Client: The target is the polyhydroxyalkanoic acid system protein from Sandaracinus amylolyticus.

Target sequence: MKHTIDTGLDMQLSKKAIEKAMDAYKARFADYSPRFDWTGDDRGEFSFNAKGVKLNGNIVVRDQKVDVDMHVPLLFRVFQGKAMDVIEEQVKLWVEKAKRGELG

Starting minibinder: DEEEEEEMDEIMEEMMEMMEEMRDEAKDKAKSEEMREKIEEAFEEFKEEFEEAKELAKGNIQLYAVFTQFLNFLFNLEIHMILNQ

Structure prediction before any mutation:
């Protein structure tokens, strides 16, 4: 499931926001095994594991935009829309933190 | 049948207790009434998702249990987002 978010950020700031977000999730949600790895200069892969249910995807950073492509197991496809909504809200949170200069 | 519905109701009640504890803890940490309102709204929204999951599981207790674990994870992410705005 793919979604594009208008960020208003250049690529450098967007990448910083993603890195800070994943650092926070690794610290806060260790029980859900948060993972993130850059696979290219403009893209990375993320995952969470909710007690055996894997939510994973990739993020592609563009100038002023971010593309999220997210996958859930087949049995959970009925909740894929809700899961994407939650992920999109996370992205928007960190975009707003970046705009306020709050990434650290 | 009735026994399967009763077991699904028990799973729902367990998850509701966990969500209520998380909601209450989050509301205590909230920095504003606006944050507390968003937390309550998220709780009500996910409560509806748990009811829909019960319908989708069609009496399959194991499927419902796994659905509720996944929805609880999403609720945790939502609460974290609200508290860190």
């Amino acid at each position: 499931m793919k979604h594009t978010i208008d960020t208003g950020l250049d690529m450098q700031l967007s990448k910083k926001a993603i890195e800070k977000a994943m650092d926070a999730y690794k610290a806060r949600f260790a029980d859900y095994s948060p993972r993130f790895d850059w696979t290219g200069d403009d893209r990375g892969e993320f995952s969470f594991n909710a007690k055996g249910v894997k939510l994973n995807g990739n993020i592609v950073v563009r100038d002023q935009k971010v593309d999220v492509d997210m996958h859930v197991p087949l049995l959970f496809r009925v909740f894929q829309g809700k899961a994407m909504d939650v992920i999109e809200e996370q992205v928007k949170l960190w975009v707003e933190k970046a705009k306020r200069g709050e990434l650290g | 049948d009735e026994e399967e519905e009763e077991e699904m109701d028990e799973i729902m009640e367990e998850m509701m207790e966990m969500m209520e504890e998380m909601r209450d803890e989050a509301k205590d940490k909230a920095k504003s009434e606006e944050m507390r309102e968003k937390i309550e709204e998220a709780f009500e929204e996910f409560k509806e998702e748990f009811e829909e999951a019960k319908e989708l599981a069609k009496g399959n207790i194991q499927l419902y249990a796994v659905f509720t674990q996944f929805l609880n994870f999403l609720f945790n992410l939502e609460i974290h987002m609200i508290l860190n705005q």

Consultant: Every structure and binding outcome here is a computed prediction, and none has been measured.

Client: What does M81R do to the binder?

Consultant: It ranks better and becomes the incumbent. In binder helix 3, methionine lies against target E89, Q90 and L93; arginine keeps E89 and L93. Its positive charge plausibly suits the acidic E89, while its long stem can still cover the leucine.

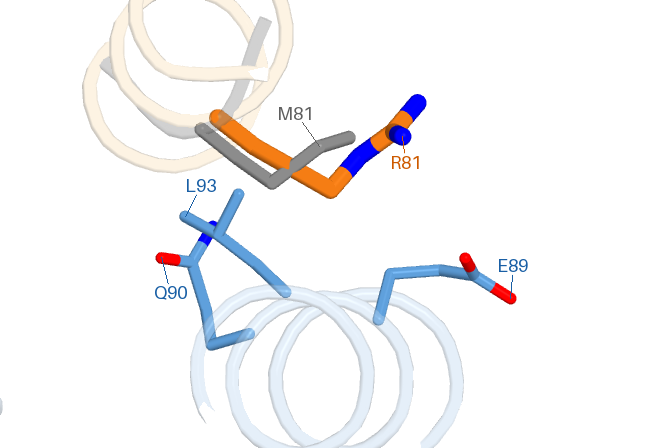
M81R beside target E89, Q90 and L93, with the old side chain gray, the new one orange and the target blue. In every panel, a dashed line is a polar contact in that particular model; a bond that most other predictions lack is treated as absent in the text.

Client: What about E52K+Q62L+R81A?

Consultant: The predicted effect is strongly negative. Binder E52 and Q62 have no lasting target contacts, while R81 touches target E89 and L93. The mutant cannot be placed reliably, so contacts cannot tell us which substitution matters.

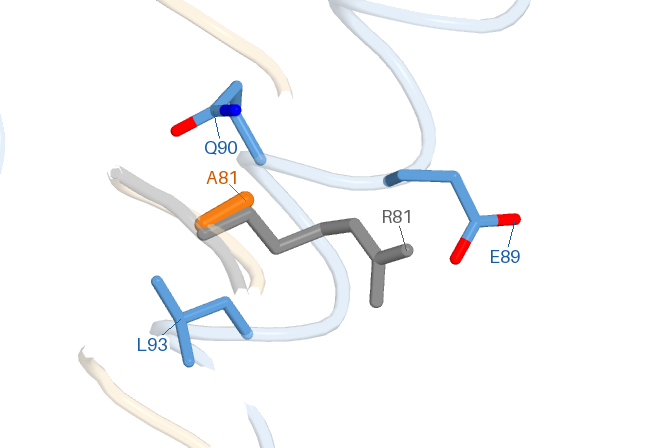
R81A overlaid on the incumbent's pose, near target E89, Q90 and L93.

Client: And E49A+E78Q+R81M?

Consultant: That comes out far behind in the prediction. The binder shifts: M81 now meets target T7, A17 and I18, Q78 grazes target I5, and A49 loses the glutamate's faint contact with target F79 and K82. Binder A53 and L56 also leave F79. Removing these charges may make the original placement less distinctive.

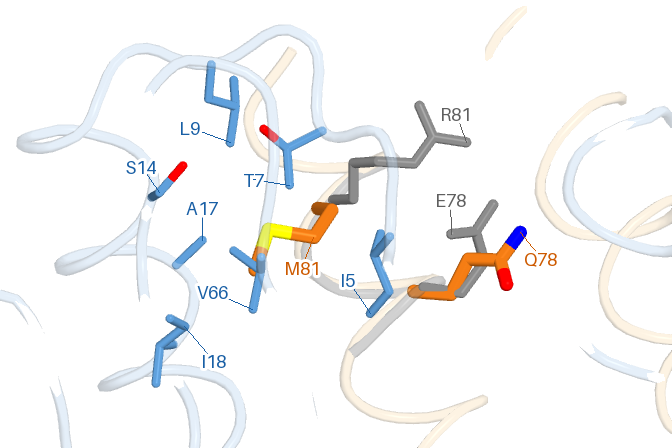
R81M and E78Q, with the binders superposed, near target I5, T7, A17 and I18.

Client: How does F73M+N76D+H80Y fare?

Consultant: It is predicted to strengthen binding and becomes the incumbent. All three sit in helix 3. Flexible M73 keeps the phenylalanine's contacts with target Y32, F48 and A50 and adds L55. D76 retains a hydrogen bond to target Y32 and gains a salt bridge with R28. Y80, larger than histidine, adds target L93 to Y25, R28 and F29. Any of these could contribute.

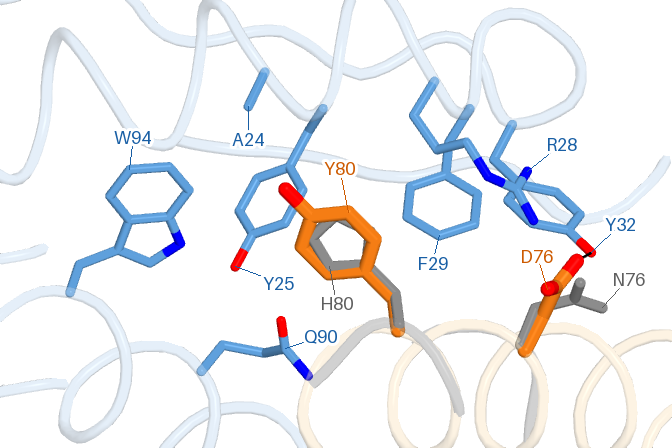
H80Y and N76D among target Y25, R28, F29 and Y32.

Client: What happens with E49W+F67I+M73K+R81E?

Consultant: It ranks far worse, with no dependable placement. I suspect the charges: K73 would enter the largely nonpolar patch around target F48 and L55, and E81 would face target E89, which the arginine now salt-bridges. Binder E49's contact with target K82 and F67's with F76 and F79 are also at stake.

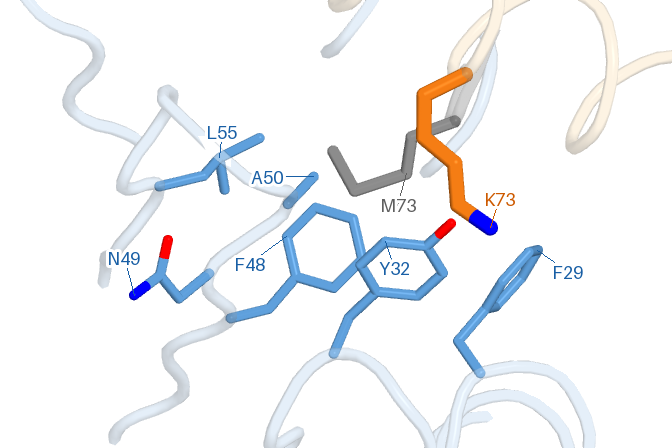
M73K beside target Y32, F48, A50 and L55.

Client: What about F67Y+E78S+R81A?

Consultant: This is computed to be favorable, and we carry it forward. Y67 keeps its ring against target F76 and F79, and its hydroxyl can account for a new hydrogen bond to the target's L75 backbone. S78 hydrogen-bonds to target E89, replacing an acid that may have repelled it. A81 still touches E89 but gives up the salt bridge, so arginine is dispensable in this setting.

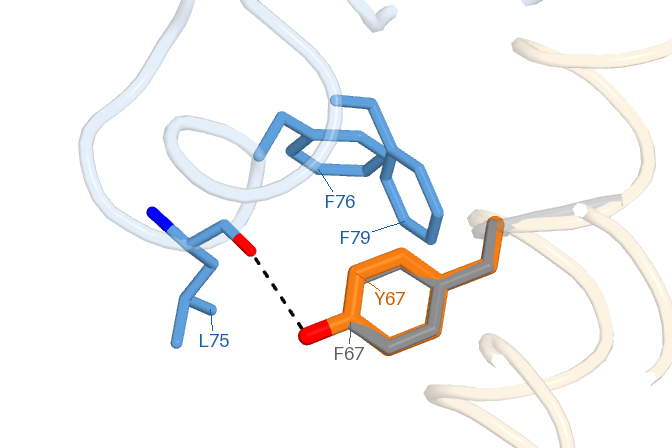
F67Y beside target L75, F76 and F79.

Client: And E49D+L56A+V66L+N72K?

Consultant: It comes out ahead in the prediction, making it the incumbent. In helix 2, D49 adds a salt bridge with target K82, and the smaller A56 still touches V78. In helix 3, L66 extends beyond valine's reach, meeting target V53 as well as F76. K72, like asparagine, only brushes target Y32. The added pairing and nonpolar contact may outweigh binder D76 losing its bridge to target R28.

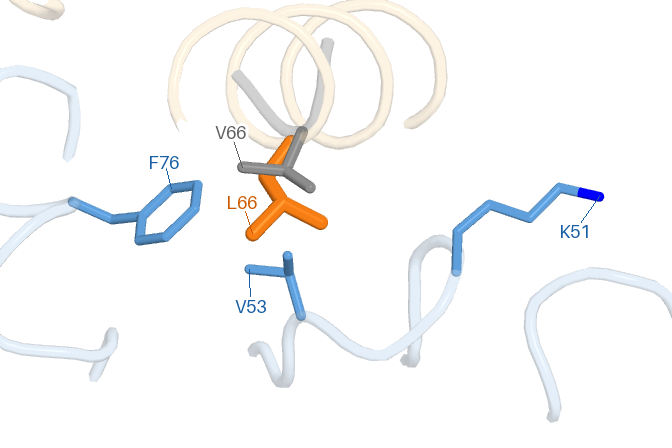
V66L near target K51, V53 and F76.

Client: How about E45Y+L63Q+L74F+Q85R?

Consultant: The predicted effect is negative. Y45 touches target K82 but cannot replace the glutamate's salt bridge. Q63 puts a polar group against target L75, and R85 stays peripheral. F74 trades target K82 for L55, while binder F70 loses target F79 and A83, perhaps crowded by the new ring.

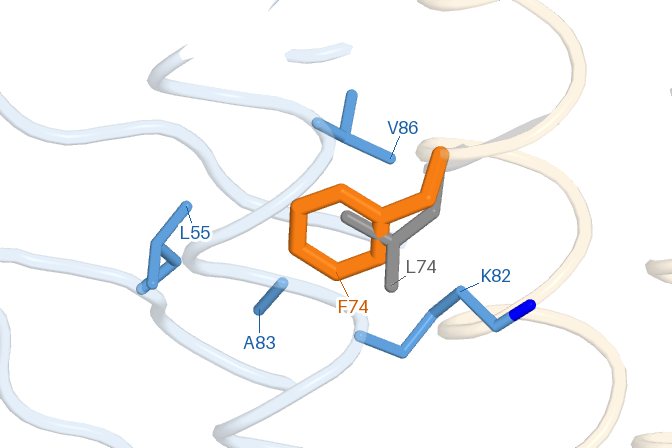
L74F among target L55, K82, A83 and V86.

Client: What does F46H+K72I+L77A+N84D give?

Consultant: It is predicted to weaken binding. A77 keeps the backbone hydrogen bond to target Q90 but loses leucine's contacts with Y25, F29 and V86, probably leaving a gap. H46 loses target K82, and I72 remains marginal beside Y32. D84 gains a salt bridge with target K97, which does not rescue the combination.

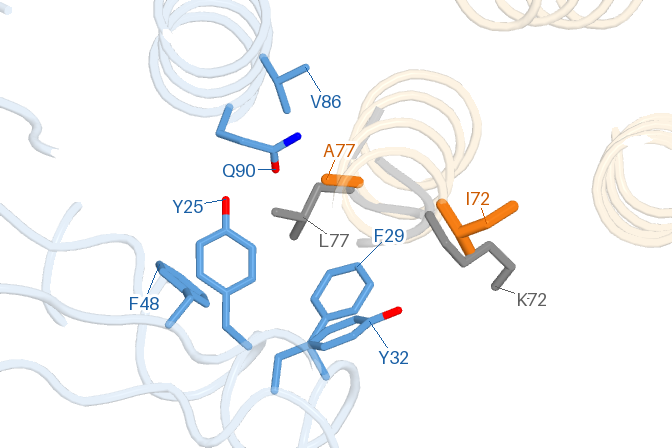
L77A and K72I near target Y25, F29, Y32 and V86.

Client: And A56V+Y67Q+S78M+A81G?

Consultant: That ranks worse. Q67 still reaches target F76 and F79 but loses L75, backbone hydrogen bond included. M78 swaps the hydrogen bond to target E89 for packing against V86 and E89. G81 loses E89 and may loosen the helix, while V56 simply keeps target V78. The lost hydrogen bonds are plausible costs.

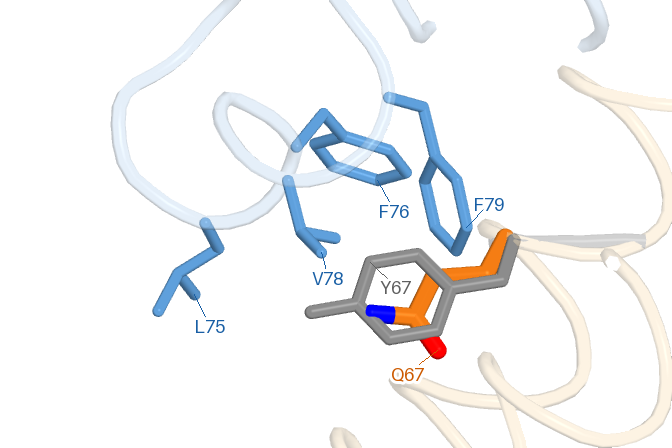
Y67Q beside target L75, F76, V78 and F79.

Client: What about E4D+E52K+Q69I?

Consultant: It is computed to be highly unfavorable. The binder docks differently, with I69 at target Y25 and F48, whereas glutamine lay against K51. Binder positions 4 and 52, previously clear of the target, graze K51 and Q90, respectively. E52K now features in both this setback and an earlier one, though never alone.

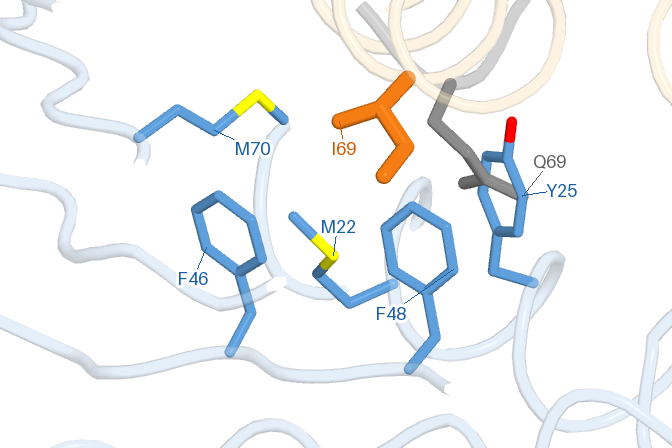
Q69I, with the binders superposed, near target M22, Y25 and F48.

Client: How does D49T+A56K+Y80R do?

Consultant: It falls far behind in the prediction. R80 loses tyrosine's contacts with target Y25 and L93 and brings a positive charge close to R28, a likely repulsion. T49 touches target F79 but gives up the K82 salt bridge. K56 keeps target V78, while binder Y67 loses its hydrogen bond to target L75.

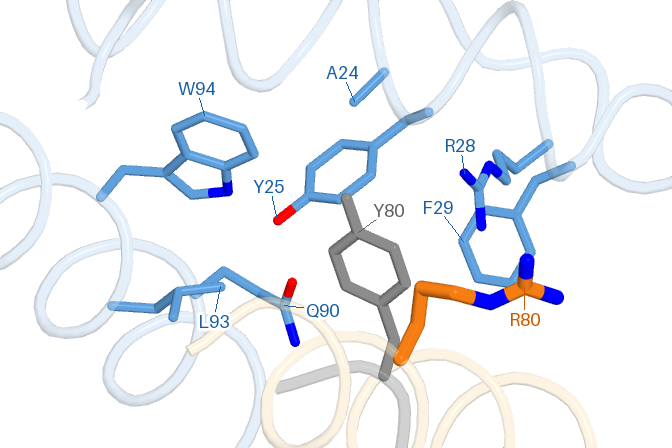
Y80R among target Y25, R28, F29 and L93.

Client: What does F46D do alone?

Consultant: The predicted effect is sharply negative. Phenylalanine in helix 2 rests against target K82; aspartate finds no stable partner. The binder shifts, its L77 losing target Y25 and its N84 losing the hydrogen bond to K97. Either losing the ring or adding an acid near binder E45 and D49 could be responsible.

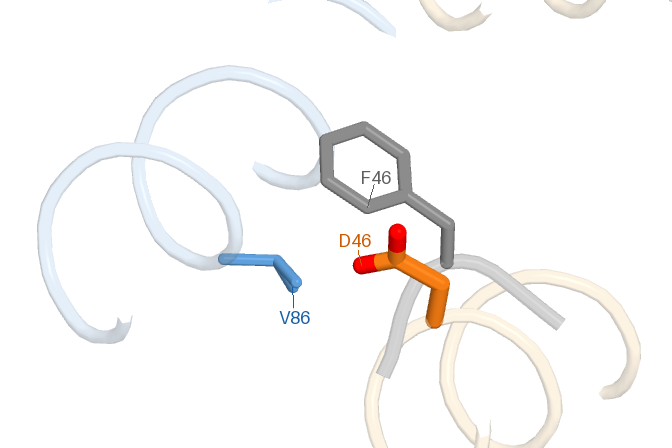
F46D, with the binders superposed, near target V86.

Client: And F46S+D49M+L66Y?

Consultant: It ranks about level, so the incumbent stays. S46 also loses target K82, M49 replaces the salt bridge with packing against F79 and K82, and Y66 keeps target V53 and F76. The ring at binder position 46 is therefore dispensable here. Aspartate's charge may have been the problem, although the companion substitutions could be compensating.

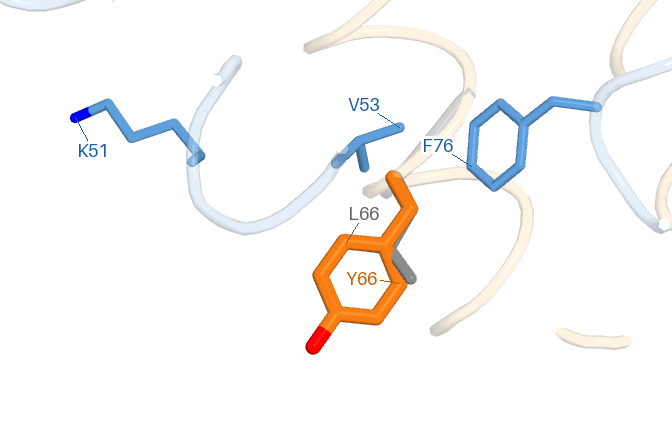
L66Y near target K51, V53 and F76.

Client: What about F50V+Y67F+Q69I+M73F?

Consultant: This is predicted to weaken binding greatly, and no trustworthy pose emerges. F67 lacks the hydroxyl for bonding to target L75, and positions 69 and 73 normally face target K51 and the F48 patch. Binder F50 has no regular target contact, so shrinking it might disturb the binder's own core. The cause remains unresolved.

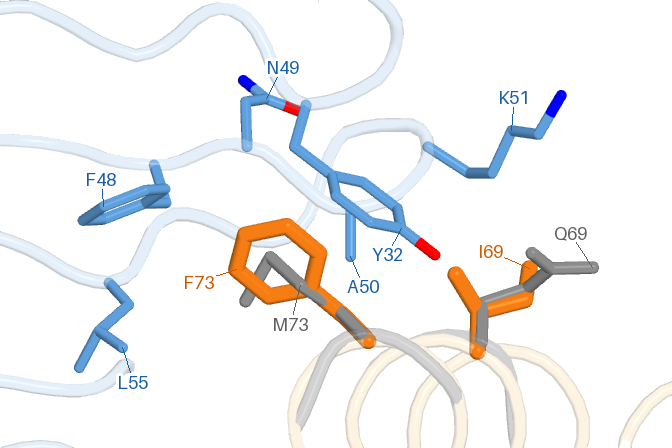
M73F and Q69I overlaid on the incumbent's pose, near target Y32, F48, A50 and K51.

Client: How about D49T+Y67F+F70M+Q85K?

Consultant: It is computed to be unfavorable. T49 again loses the bridge to target K82. F67 keeps the nonpolar contacts but not the hydrogen bond to target L75. M70 holds target V53 and F76 and gains L55, but loses V72, F79 and A83, while K85 stays peripheral. Several modest losses may add up.

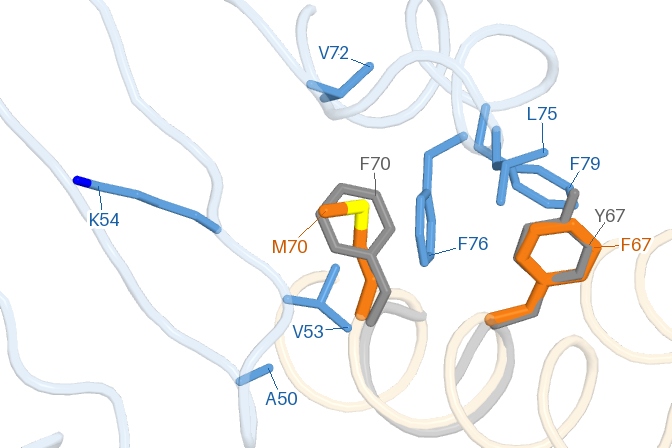
F70M and Y67F among target V53, V72, L75, F76 and F79.

Client: And L63Q+M73Q+L77S?

Consultant: It comes out behind in the prediction. Q63 slips back from target L75, and Q73 keeps only Y32, losing F48, A50 and L55. S77 gains a hydrogen bond to target Y25 but loses the packing against Y25, F29 and V86. Polar side chains seem a poor match for these greasy surfaces.

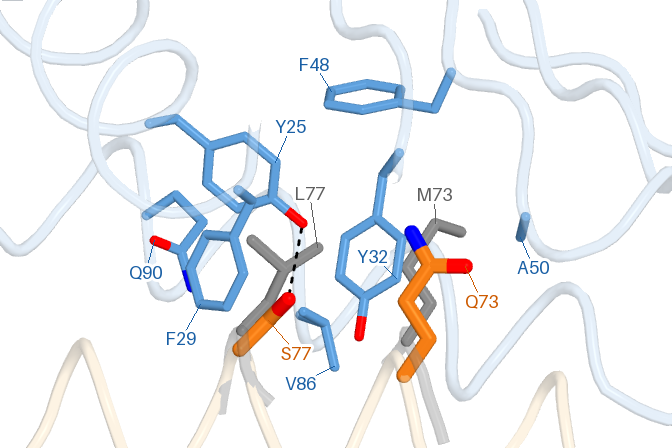
L77S and M73Q among target Y25, F29, Y32, F48 and V86.

Client: What does D1S+Q69I+F70L do?

Consultant: The predicted effect is roughly neutral, leaving the incumbent in place. Binder position 1 stays clear of the target. I69 adds target A50 and V53 to K51, while the smaller L70 keeps only V53 and F76, so gain and loss may cancel. Q69I, present in earlier large setbacks, is tolerated in this company.

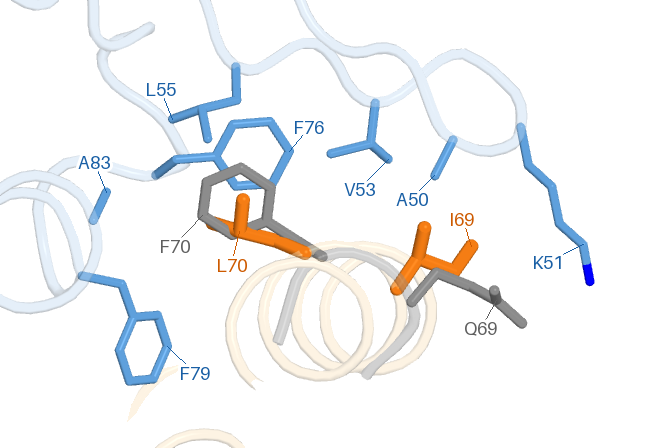
F70L and Q69I near target A50, K51, V53, F76 and F79.

Client: Which design is best overall?

Consultant: The incumbent established by E49D+L56A+V66L+N72K. It also carries F67Y+F73M+N76D+E78S+H80Y+M81A relative to the start, and ranks far better than that design, with a confidently predicted interface.

Final sequence: DEEEEEEMDEIMEEMMEMMEEMRDEAKDKAKSEEMREKIEEAFEEFKEDFEEAKEAAKGNIQLYALYTQFLKMLFDLSIYAILNQ

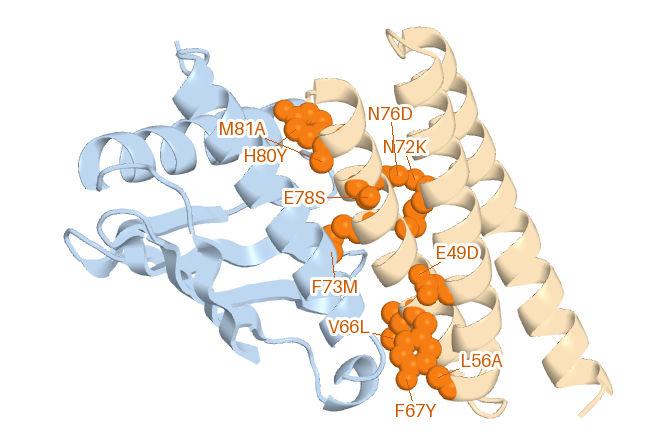
The final complex, with the target pale blue, the binder pale orange and side chains that differ from the start as orange spheres.

Client: What does this target want from a binder?

Consultant: The predictions favor a largely nonpolar face on helix 3, though most substitutions come in groups, so individual preferences are inferences. Binder L63, L66, F70 and L74 cover the target's L75, V53, F76, F79 and V86. Flexible M73 suits the patch around target F48, leucine at 77 fills the space by Y25 and F29, and tyrosine at 80 spans Y25 to L93. Positions 66 and 70 allow some variation in size.

Around that face, they favor matched polar groups: binder Y67 for the target's L75 backbone, D76 for Y32, a small S78 for E89, and acids at 45 and 49 in helix 2 for K82, although methionine at 49 can be tolerated.

The clearest thing to avoid is aspartate at binder position 46. The predictions also argue against polar or charged side chains at 73, small ones at 77, lysine at 52, and like charges facing the target, such as arginine at 80 near R28 or glutamate at 81 near E89.